# Nanobody design against a Tetrahymena monooxygenase family protein

The target is an antibiotic biosynthesis monooxygenase family protein from Tetrahymena thermophila.

Target sequence: MADQKLRIVATIKVKPESRDQNLVNAFKALVEETKKEEGNISYILHNDVKDPNTFVFVEEWRSPADIEKHMKSPHFTGFVGKLKAHLVAAPQIVTIRPLL

Starting nanobody, numbered sequentially along the chain: DVQLVESGGGLVQPGGSLRLSCAASGDTAWIYATGWYRQAPGKQRELVATISIIGRKKYADSVKGRFTISRDNAKNTVYLQMNSLRPEDTAVYYCNAKLIYDPDDDDGYWGQGTLVTVSS

The predicted pose of the binder on its target:
């Protein structure tokens, strides 16, 4: 498989009691550091319109290797390590490419 | 934590094929890489193939063109299709999973292994 641009959609559902400004600030810090990565084309956090406890990252990366580098970065691993206790379920992560 | 169960090993003649399966349970959404390793008697454990969460595959030179790693996300299962088997492929095959929330250098999680014997 050739190294090609990839898109990620990651859905994260947090416990209602964990949904506060500290959590949002942690997300903000992750986004700010991730956008500095050379391989990151875009990294945008969304909230579900009907559920403030559901967050969705929509991401684009230059290559699969850049995503793997991101997943080993201190800003990512540190964030994920802290986030796990606040989730109602494991994140759903889909890697996608344009079909058409 | 992740639990891994390998299956599909057995005795096969040279030139034959086997398909190994590695079924994962537990914190499977946190796996960033799954791989197959093998250890022949008296030898070091060696990498055979890996597949990352984003689908990037890597193979040892000794198996390129003969082995194929793949993943079925719905079943949380990683496969190793082994074709054109040779006596030197005889080994215990282990599945390994590495999790993103354990960022320090750790060995990941291992299955108990499945024996592949290729007899001439």

All structures and binding outcomes here are computed rather than measured.

## Candidate 1: I54N

Problem: The binder's I54, in CDR2, rests against target residues P64, I67 and E68. What is the predicted net effect of I54N on binding?

Solution: A large net loss is predicted. No reliable binding arrangement emerges, so the new contacts are unknown. Isoleucine probably supplies a nonpolar surface for the target's proline and isoleucine that a polar amide cannot match. The starting design remains the running best.

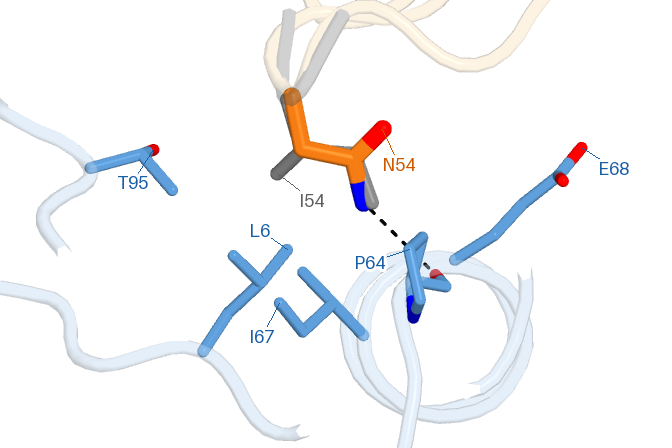
I54N near target P64, I67 and E68, with the old side chain in gray, the new one in orange and target residues in blue. Each close-up shows one of several predicted models, with close polar atoms joined by dashes; only those that persist from model to model count as bonds in the text.

## Candidate 2: R56D

Problem: R56, in the binder's CDR2, lies against target A65 and E68 and forms a salt bridge with E68. Is the R56D variant expected to be a poorer binder than the running best?

Solution: Yes, it is predicted to be poorer, and it is dropped. Its placement on the target is uncertain. Aspartate cannot form the salt bridge and would bring negative charge toward a glutamate, which likely explains the loss.

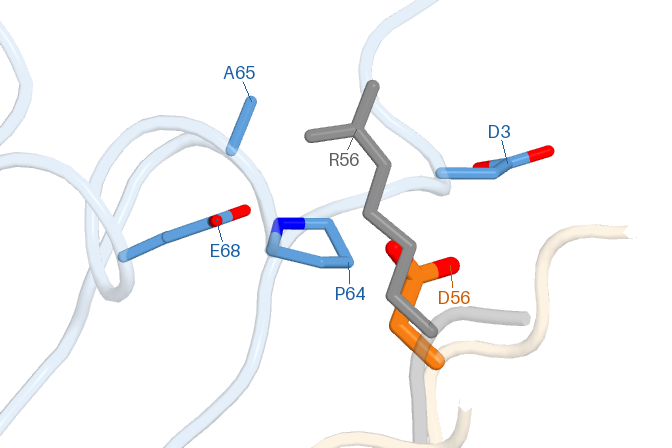
R56D with target P64, A65 and E68.

## Candidate 3: L99M

Problem: The binder's L99, in CDR3, has no consistent contact with the target. Is L99M predicted to be affinity-enhancing, affinity-reducing or neutral?

Solution: Affinity-enhancing, by prediction, and L99M joins the running best. Methionine makes no consistent target contact either, so the contacts do not explain the gain. An indirect effect on the shape of the loop is possible.

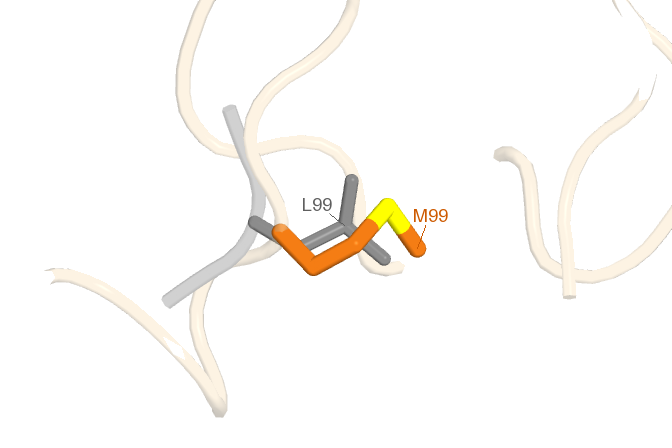
L99M, with no target residue close enough to be drawn.

## Candidate 4: I54H

Problem: The replacement I54H changes the binder isoleucine that meets target P64, I67 and E68. Is it worth making?

Solution: Probably not; binding is predicted to fall sharply, and I54 stays. As with asparagine, the binder finds no dependable position. Both replacements are more polar than isoleucine and differently shaped, suggesting that this patch favors a branched, nonpolar side chain.

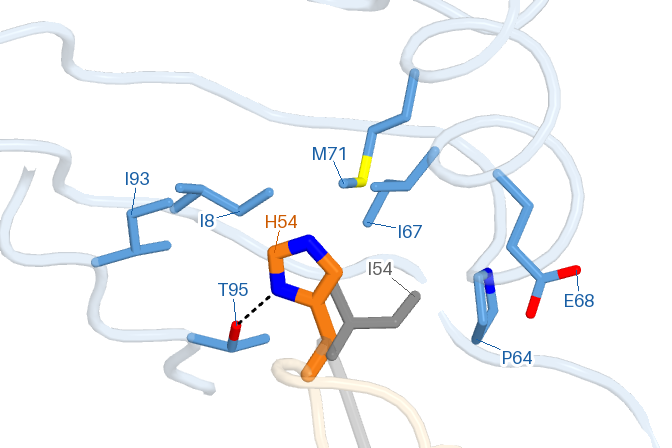
I54H with target residues including P64, I67, E68 and M71.

## Candidate 5: Y32R

Problem: Y32, in the binder's CDR1, touches target M71 and K72. Does Y32R compromise predicted binding?

Solution: It doesn't; predicted binding strengthens greatly, and Y32R enters the running best. Arginine keeps the contact with M71 but not with K72. Elsewhere, binder S52 settles against target E68 and binder R56 reaches target P64. Binder K58 approaches the similarly charged target K72, and binder P103 leaves target T77.

Arginine's long stem can lie along methionine, and exchanging the ring for a flexible chain may let CDR2 sit closer. Positive charge may also suit the neighborhood of E68, although R32 itself forms no salt bridge.

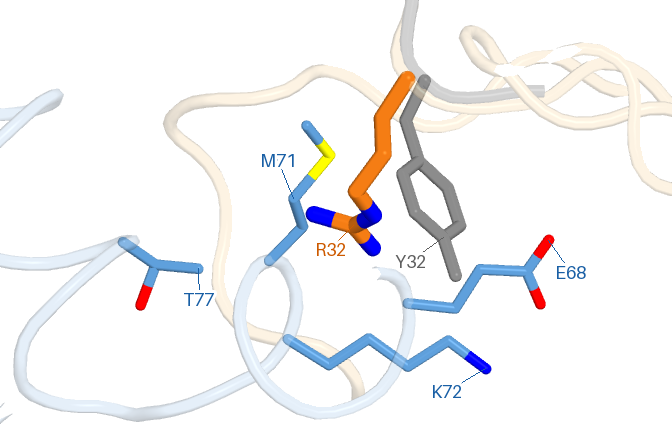
Y32R with target E68, M71, K72 and T77.

## Candidate 6: R56S

Problem: Binder R56 now lies along target P64, A65 and E68, with its salt bridge to E68 intact. What net effect on binding is expected from R56S?

Solution: A net loss is predicted, so R56 stays. Serine only grazes P64 and E68. Binder S52 loses its close fit against E68, and a salt bridge from binder K58 to E68 also disappears. Since neutral serine and acidic aspartate both fall short, arginine's reach and positive charge probably matter here.

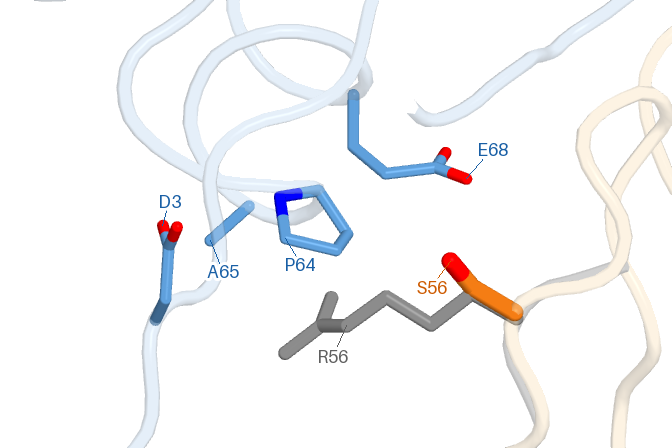
R56S with target P64, A65 and E68.

## Candidate 7: Y101M

Problem: Y101, in the binder's CDR3, leans on target V80 and K84. Is the Y101M variant predicted to bind more poorly than the running best?

Solution: Yes, much more poorly in the prediction, and it is set aside. Methionine touches V80 and K84 and adds target G81. Binder D27 gains a salt bridge with K84, and binder W30 gains contact with V80. Meanwhile, binder R32 leaves target M71 and takes the place of binder K58 near the positive target K72.

The flat tyrosine ring may hold the interface in a way that a flexible chain cannot. The added contacts evidently do not compensate.

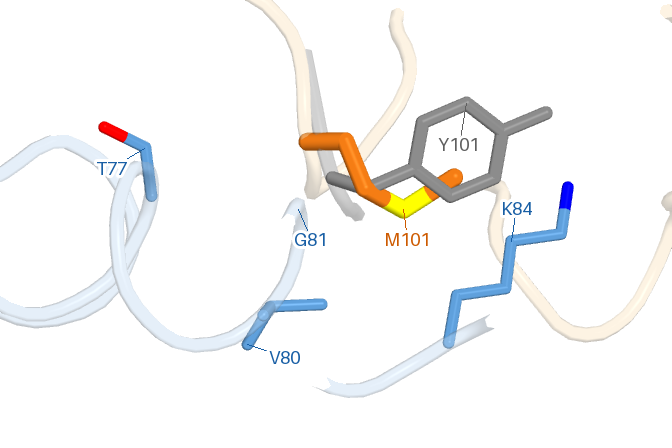
Y101M with target T77, V80, G81 and K84.

## Candidate 8: S52K

Problem: S52, in the binder's CDR2, sits against target E68 and hydrogen bonds to it. How should S52K be classified: predicted to enhance affinity, reduce it or leave it unchanged?

Solution: It is predicted to be strongly affinity-reducing and is not kept. No trustworthy bound arrangement is found. Lysine beside glutamate sounds attractive, but serine already reaches E68, so there may be too little room for a long side chain. Binder R56 and K58 also already supply positive charge there.

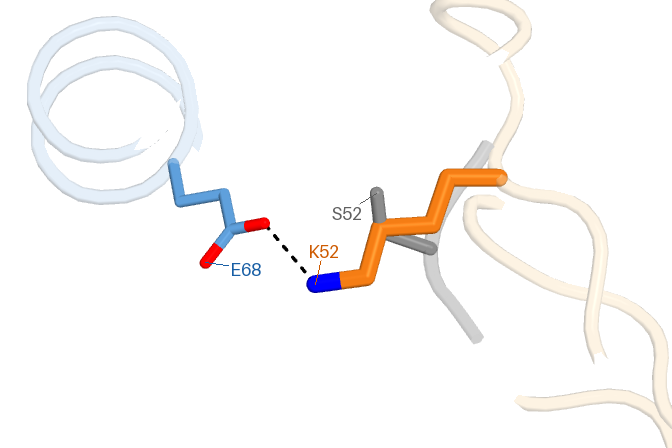
S52K with target E68.

## Candidate 9: D102Q

Problem: The binder's D102, in CDR3, makes only glancing contact with target T77. Would D102Q be worthwhile?

Solution: Probably, yes. A gain in binding is predicted, and D102Q is carried into the running best. Glutamine likewise only brushes T77, and the contact changes occur elsewhere. Binder W30 reaches target A89, while binder I100 moves from target F76 to V80 and P91. Removing a charge from this acidic loop may change how it settles, making the benefit indirect.

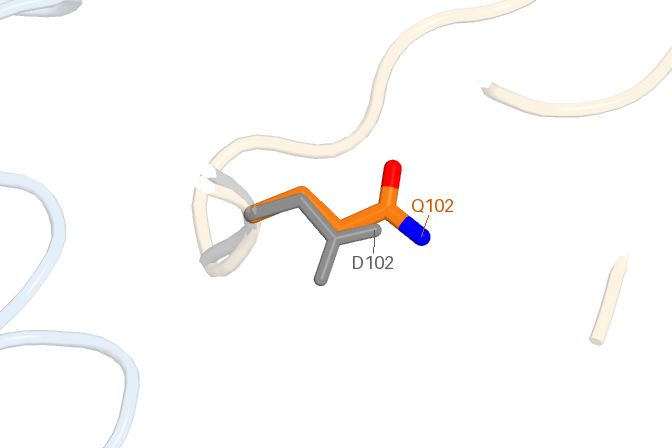
D102Q, with no target residue near enough to appear.

## Candidate 10: I100L

Problem: I100, in the binder's CDR3, now contacts target V80 and P91. Is binding expected to suffer with I100L?

Solution: No, binding is predicted to improve, and I100L becomes part of the running best. Leucine rests against target F76 instead. Binder D27 gains a salt bridge with target K84, while binder W30 loses target A89. Leucine has the same volume as isoleucine but branches farther from the backbone, which may suit the face of the phenylalanine better.

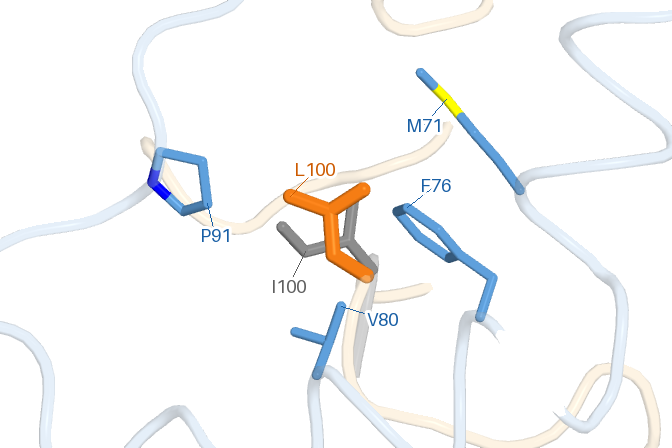
I100L with target M71, F76, V80 and P91.

## Candidate 11: K58R

Problem: K58, in the binder's CDR2, forms a salt bridge with target E68 and lies near the positive target K72. What does K58R do to predicted binding overall?

Solution: Essentially no net effect is predicted, and the running best keeps K58. Arginine has no lasting target contact. Losing attraction to E68 may be balanced by relief from repulsion by K72, or this position may simply contribute little.

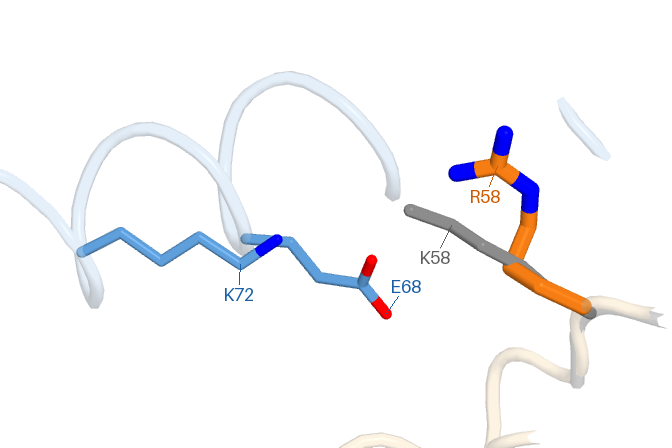
K58R with target E68 and K72.

## Candidate 12: L100E

Problem: Binder L100 sits against target F76. Does the prediction make the L100E variant a poorer binder than the running best?

Solution: Yes, it is predicted to be far poorer, so L100 stays. Glutamate touches target M71 rather than F76. The likely cost is that of placing a carboxylate among nonpolar side chains, where it sheds water without finding a charged partner.

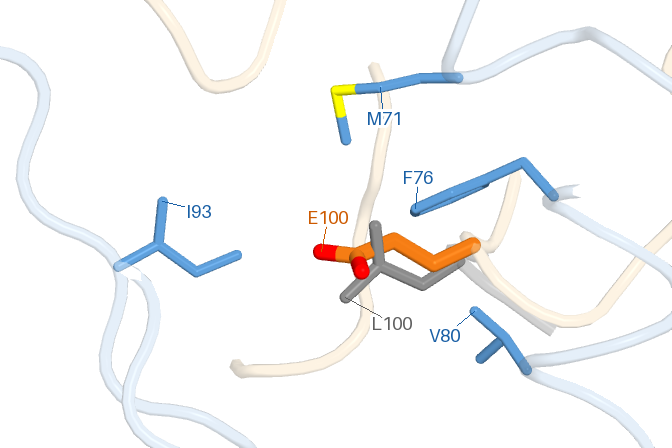
L100E with target M71, F76, V80 and I93.

## Candidate 13: S52N

Problem: Binder S52 fits against target E68 and offers it a hydrogen bond. Does S52N count as affinity-enhancing, affinity-reducing or neutral in the prediction?

Solution: Neutral, as predicted binding is about the same; the running best retains serine. Asparagine preserves the hydrogen bond, although binder I54 loses contact with E68 and the salt bridge between binder D27 and target K84 disappears. Together with the lysine result, this suggests that the position suits a compact, uncharged hydrogen bond donor.

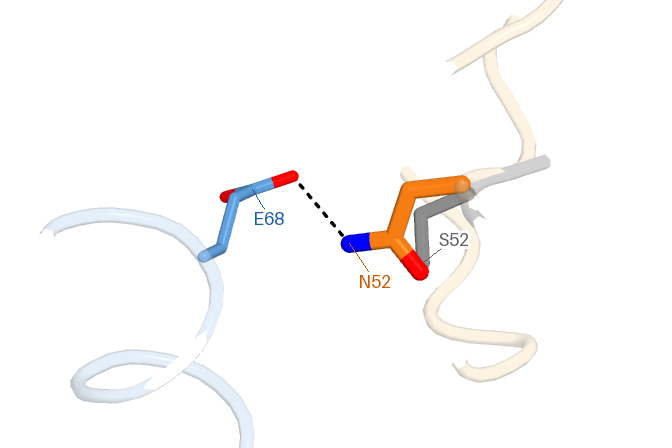
S52N with target E68.

## Candidate 14: Y101V

Problem: Y101V replaces the binder tyrosine that lies against target V80 and K84. Is this replacement worth having?

Solution: Probably not; a steep fall in binding is predicted, and Y101 stays. Valine touches the same target residues, so the identity of the contacts does not explain the loss. With methionine also faring badly, nonpolar character alone seems insufficient. Tyrosine's broad ring may cover V80 and the stem of K84 more fully, though its hydroxyl could also matter.

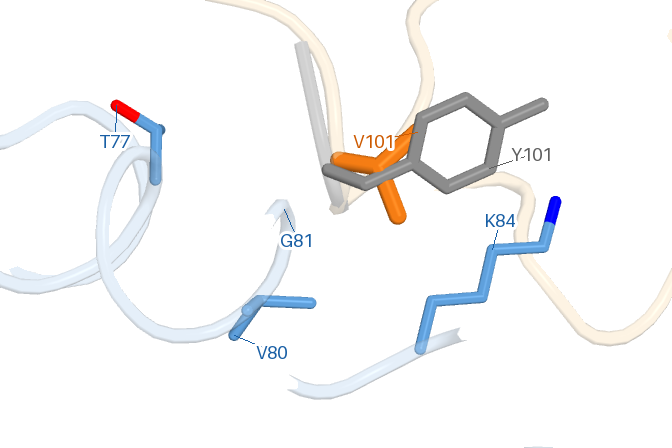
Y101V with target T77, V80, G81 and K84.

## Candidate 15: R32E

Problem: Binder R32, in CDR1, lies along target M71. Does R32E weaken modelled binding?

Solution: Yes, modelled binding is compromised, and R32 is retained. Glutamate still touches M71, and binder L100 gains target I93. However, binder S52 loses both its hydrogen bond and its close fit to target E68, and binder D27 loses its salt bridge with target K84.

Tyrosine, arginine and glutamate all reach M71, so that contact alone does not distinguish them. Negative charge here may be unfavorable near E68 and unsettle CDR2.

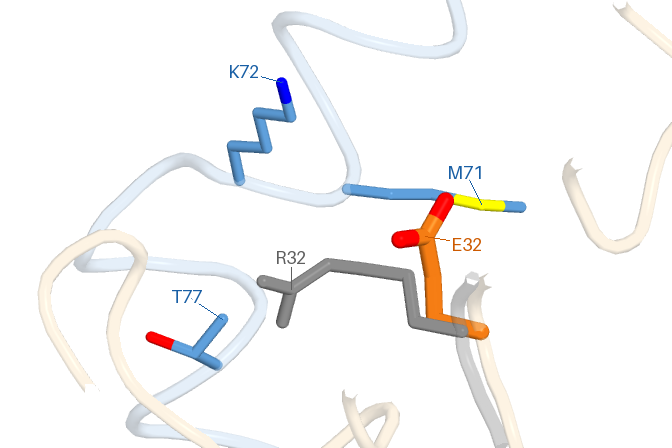
R32E with target M71, K72 and T77.

## Candidate 16: L100Y

Problem: The target contact of binder L100 is F76. What is the expected net effect on binding of L100Y?

Solution: A large net loss is expected, and the running best is unchanged. Tyrosine keeps F76 and adds target M71 and I93, but the salt bridge from binder D27 to target K84 is lost. The rigid ring may be too bulky for this space, and its hydroxyl may be poorly suited to nonpolar surroundings.

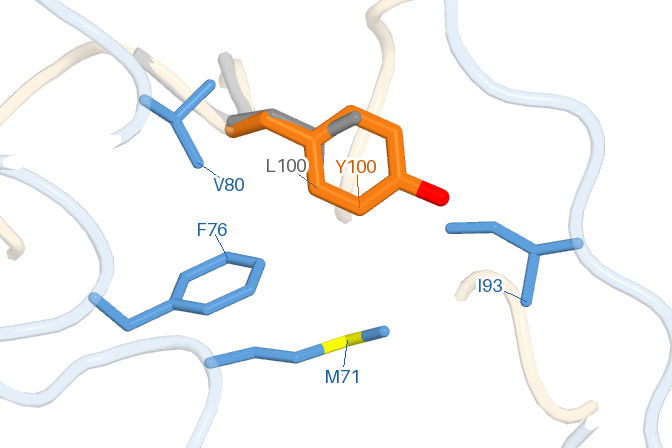
L100Y with target M71, F76, V80 and I93.

## Candidate 17: L100W

Problem: L100W replaces the binder leucine that rests on target F76. Is this variant predicted to be a poorer binder than the running best?

Solution: Yes, a much poorer binder by prediction, so leucine remains. Tryptophan spreads across target M71, F76, P91 and I93, and binder D27 again loses its salt bridge with target K84. As with tyrosine, a large ring probably displaces the binder. Reaching more of the target need not mean fitting it better.

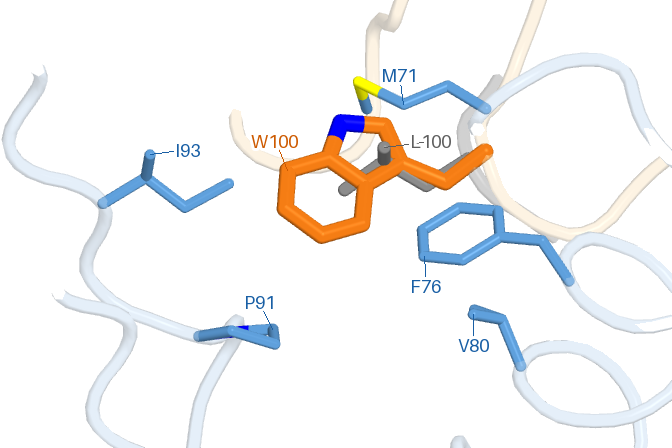
L100W with target M71, F76, V80, P91 and I93.

## What the target favors

The overall best is candidate 10, carrying Y32R, L99M, I100L and D102Q. It is predicted to bind far better than the starting design, and its interface is modelled with confidence.

Final nanobody: DVQLVESGGGLVQPGGSLRLSCAASGDTAWIRATGWYRQAPGKQRELVATISIIGRKKYADSVKGRFTISRDNAKNTVYLQMNSLRPEDTAVYYCNAKMLYQPDDDDGYWGQGTLVTVSS

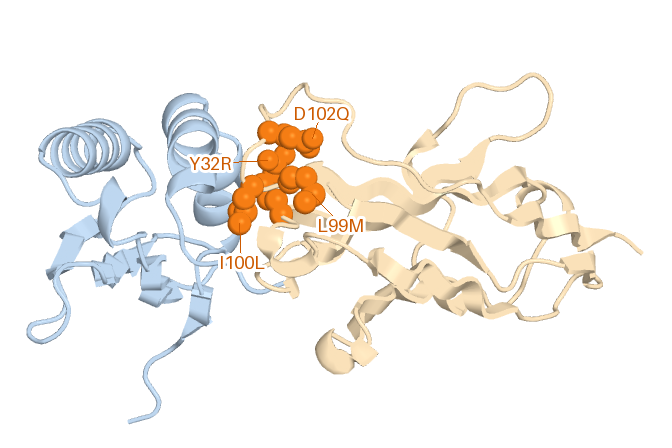
The whole final complex, with the target in pale blue, the binder in pale orange and side chains that differ from the start as orange spheres.

Around target P64, I67 and E68, the predictions favor nonpolar isoleucine at binder position 54, which also reaches target T95 in the final design. They favor arginine at 56 for its salt bridge with E68, and a compact hydrogen bond donor, serine or asparagine, at 52. Binder position 58 accepts lysine or arginine.

At target M71, F76, V80 and K84, the predictions favor arginine at binder position 32, a medium-sized aliphatic residue at 100, preferably leucine, and tyrosine at 101. Methionine at 99 and glutamine at 102 are also favored, apparently for indirect reasons.

Other binder residues contribute contacts but remain untested. W30 covers target V80, K84, L87, A90 and P91, I53 meets M71, D27 pairs with K84, and D104 touches K72.

The predictions argue against polar replacements at binder position 54, short side chains at 56, lysine at 52, acidic residues at 32, 56 or 100, large rings at 100, and giving up the ring at 101. Overall, they favor side chains that match the size and polarity of their site over those that merely touch more of the target.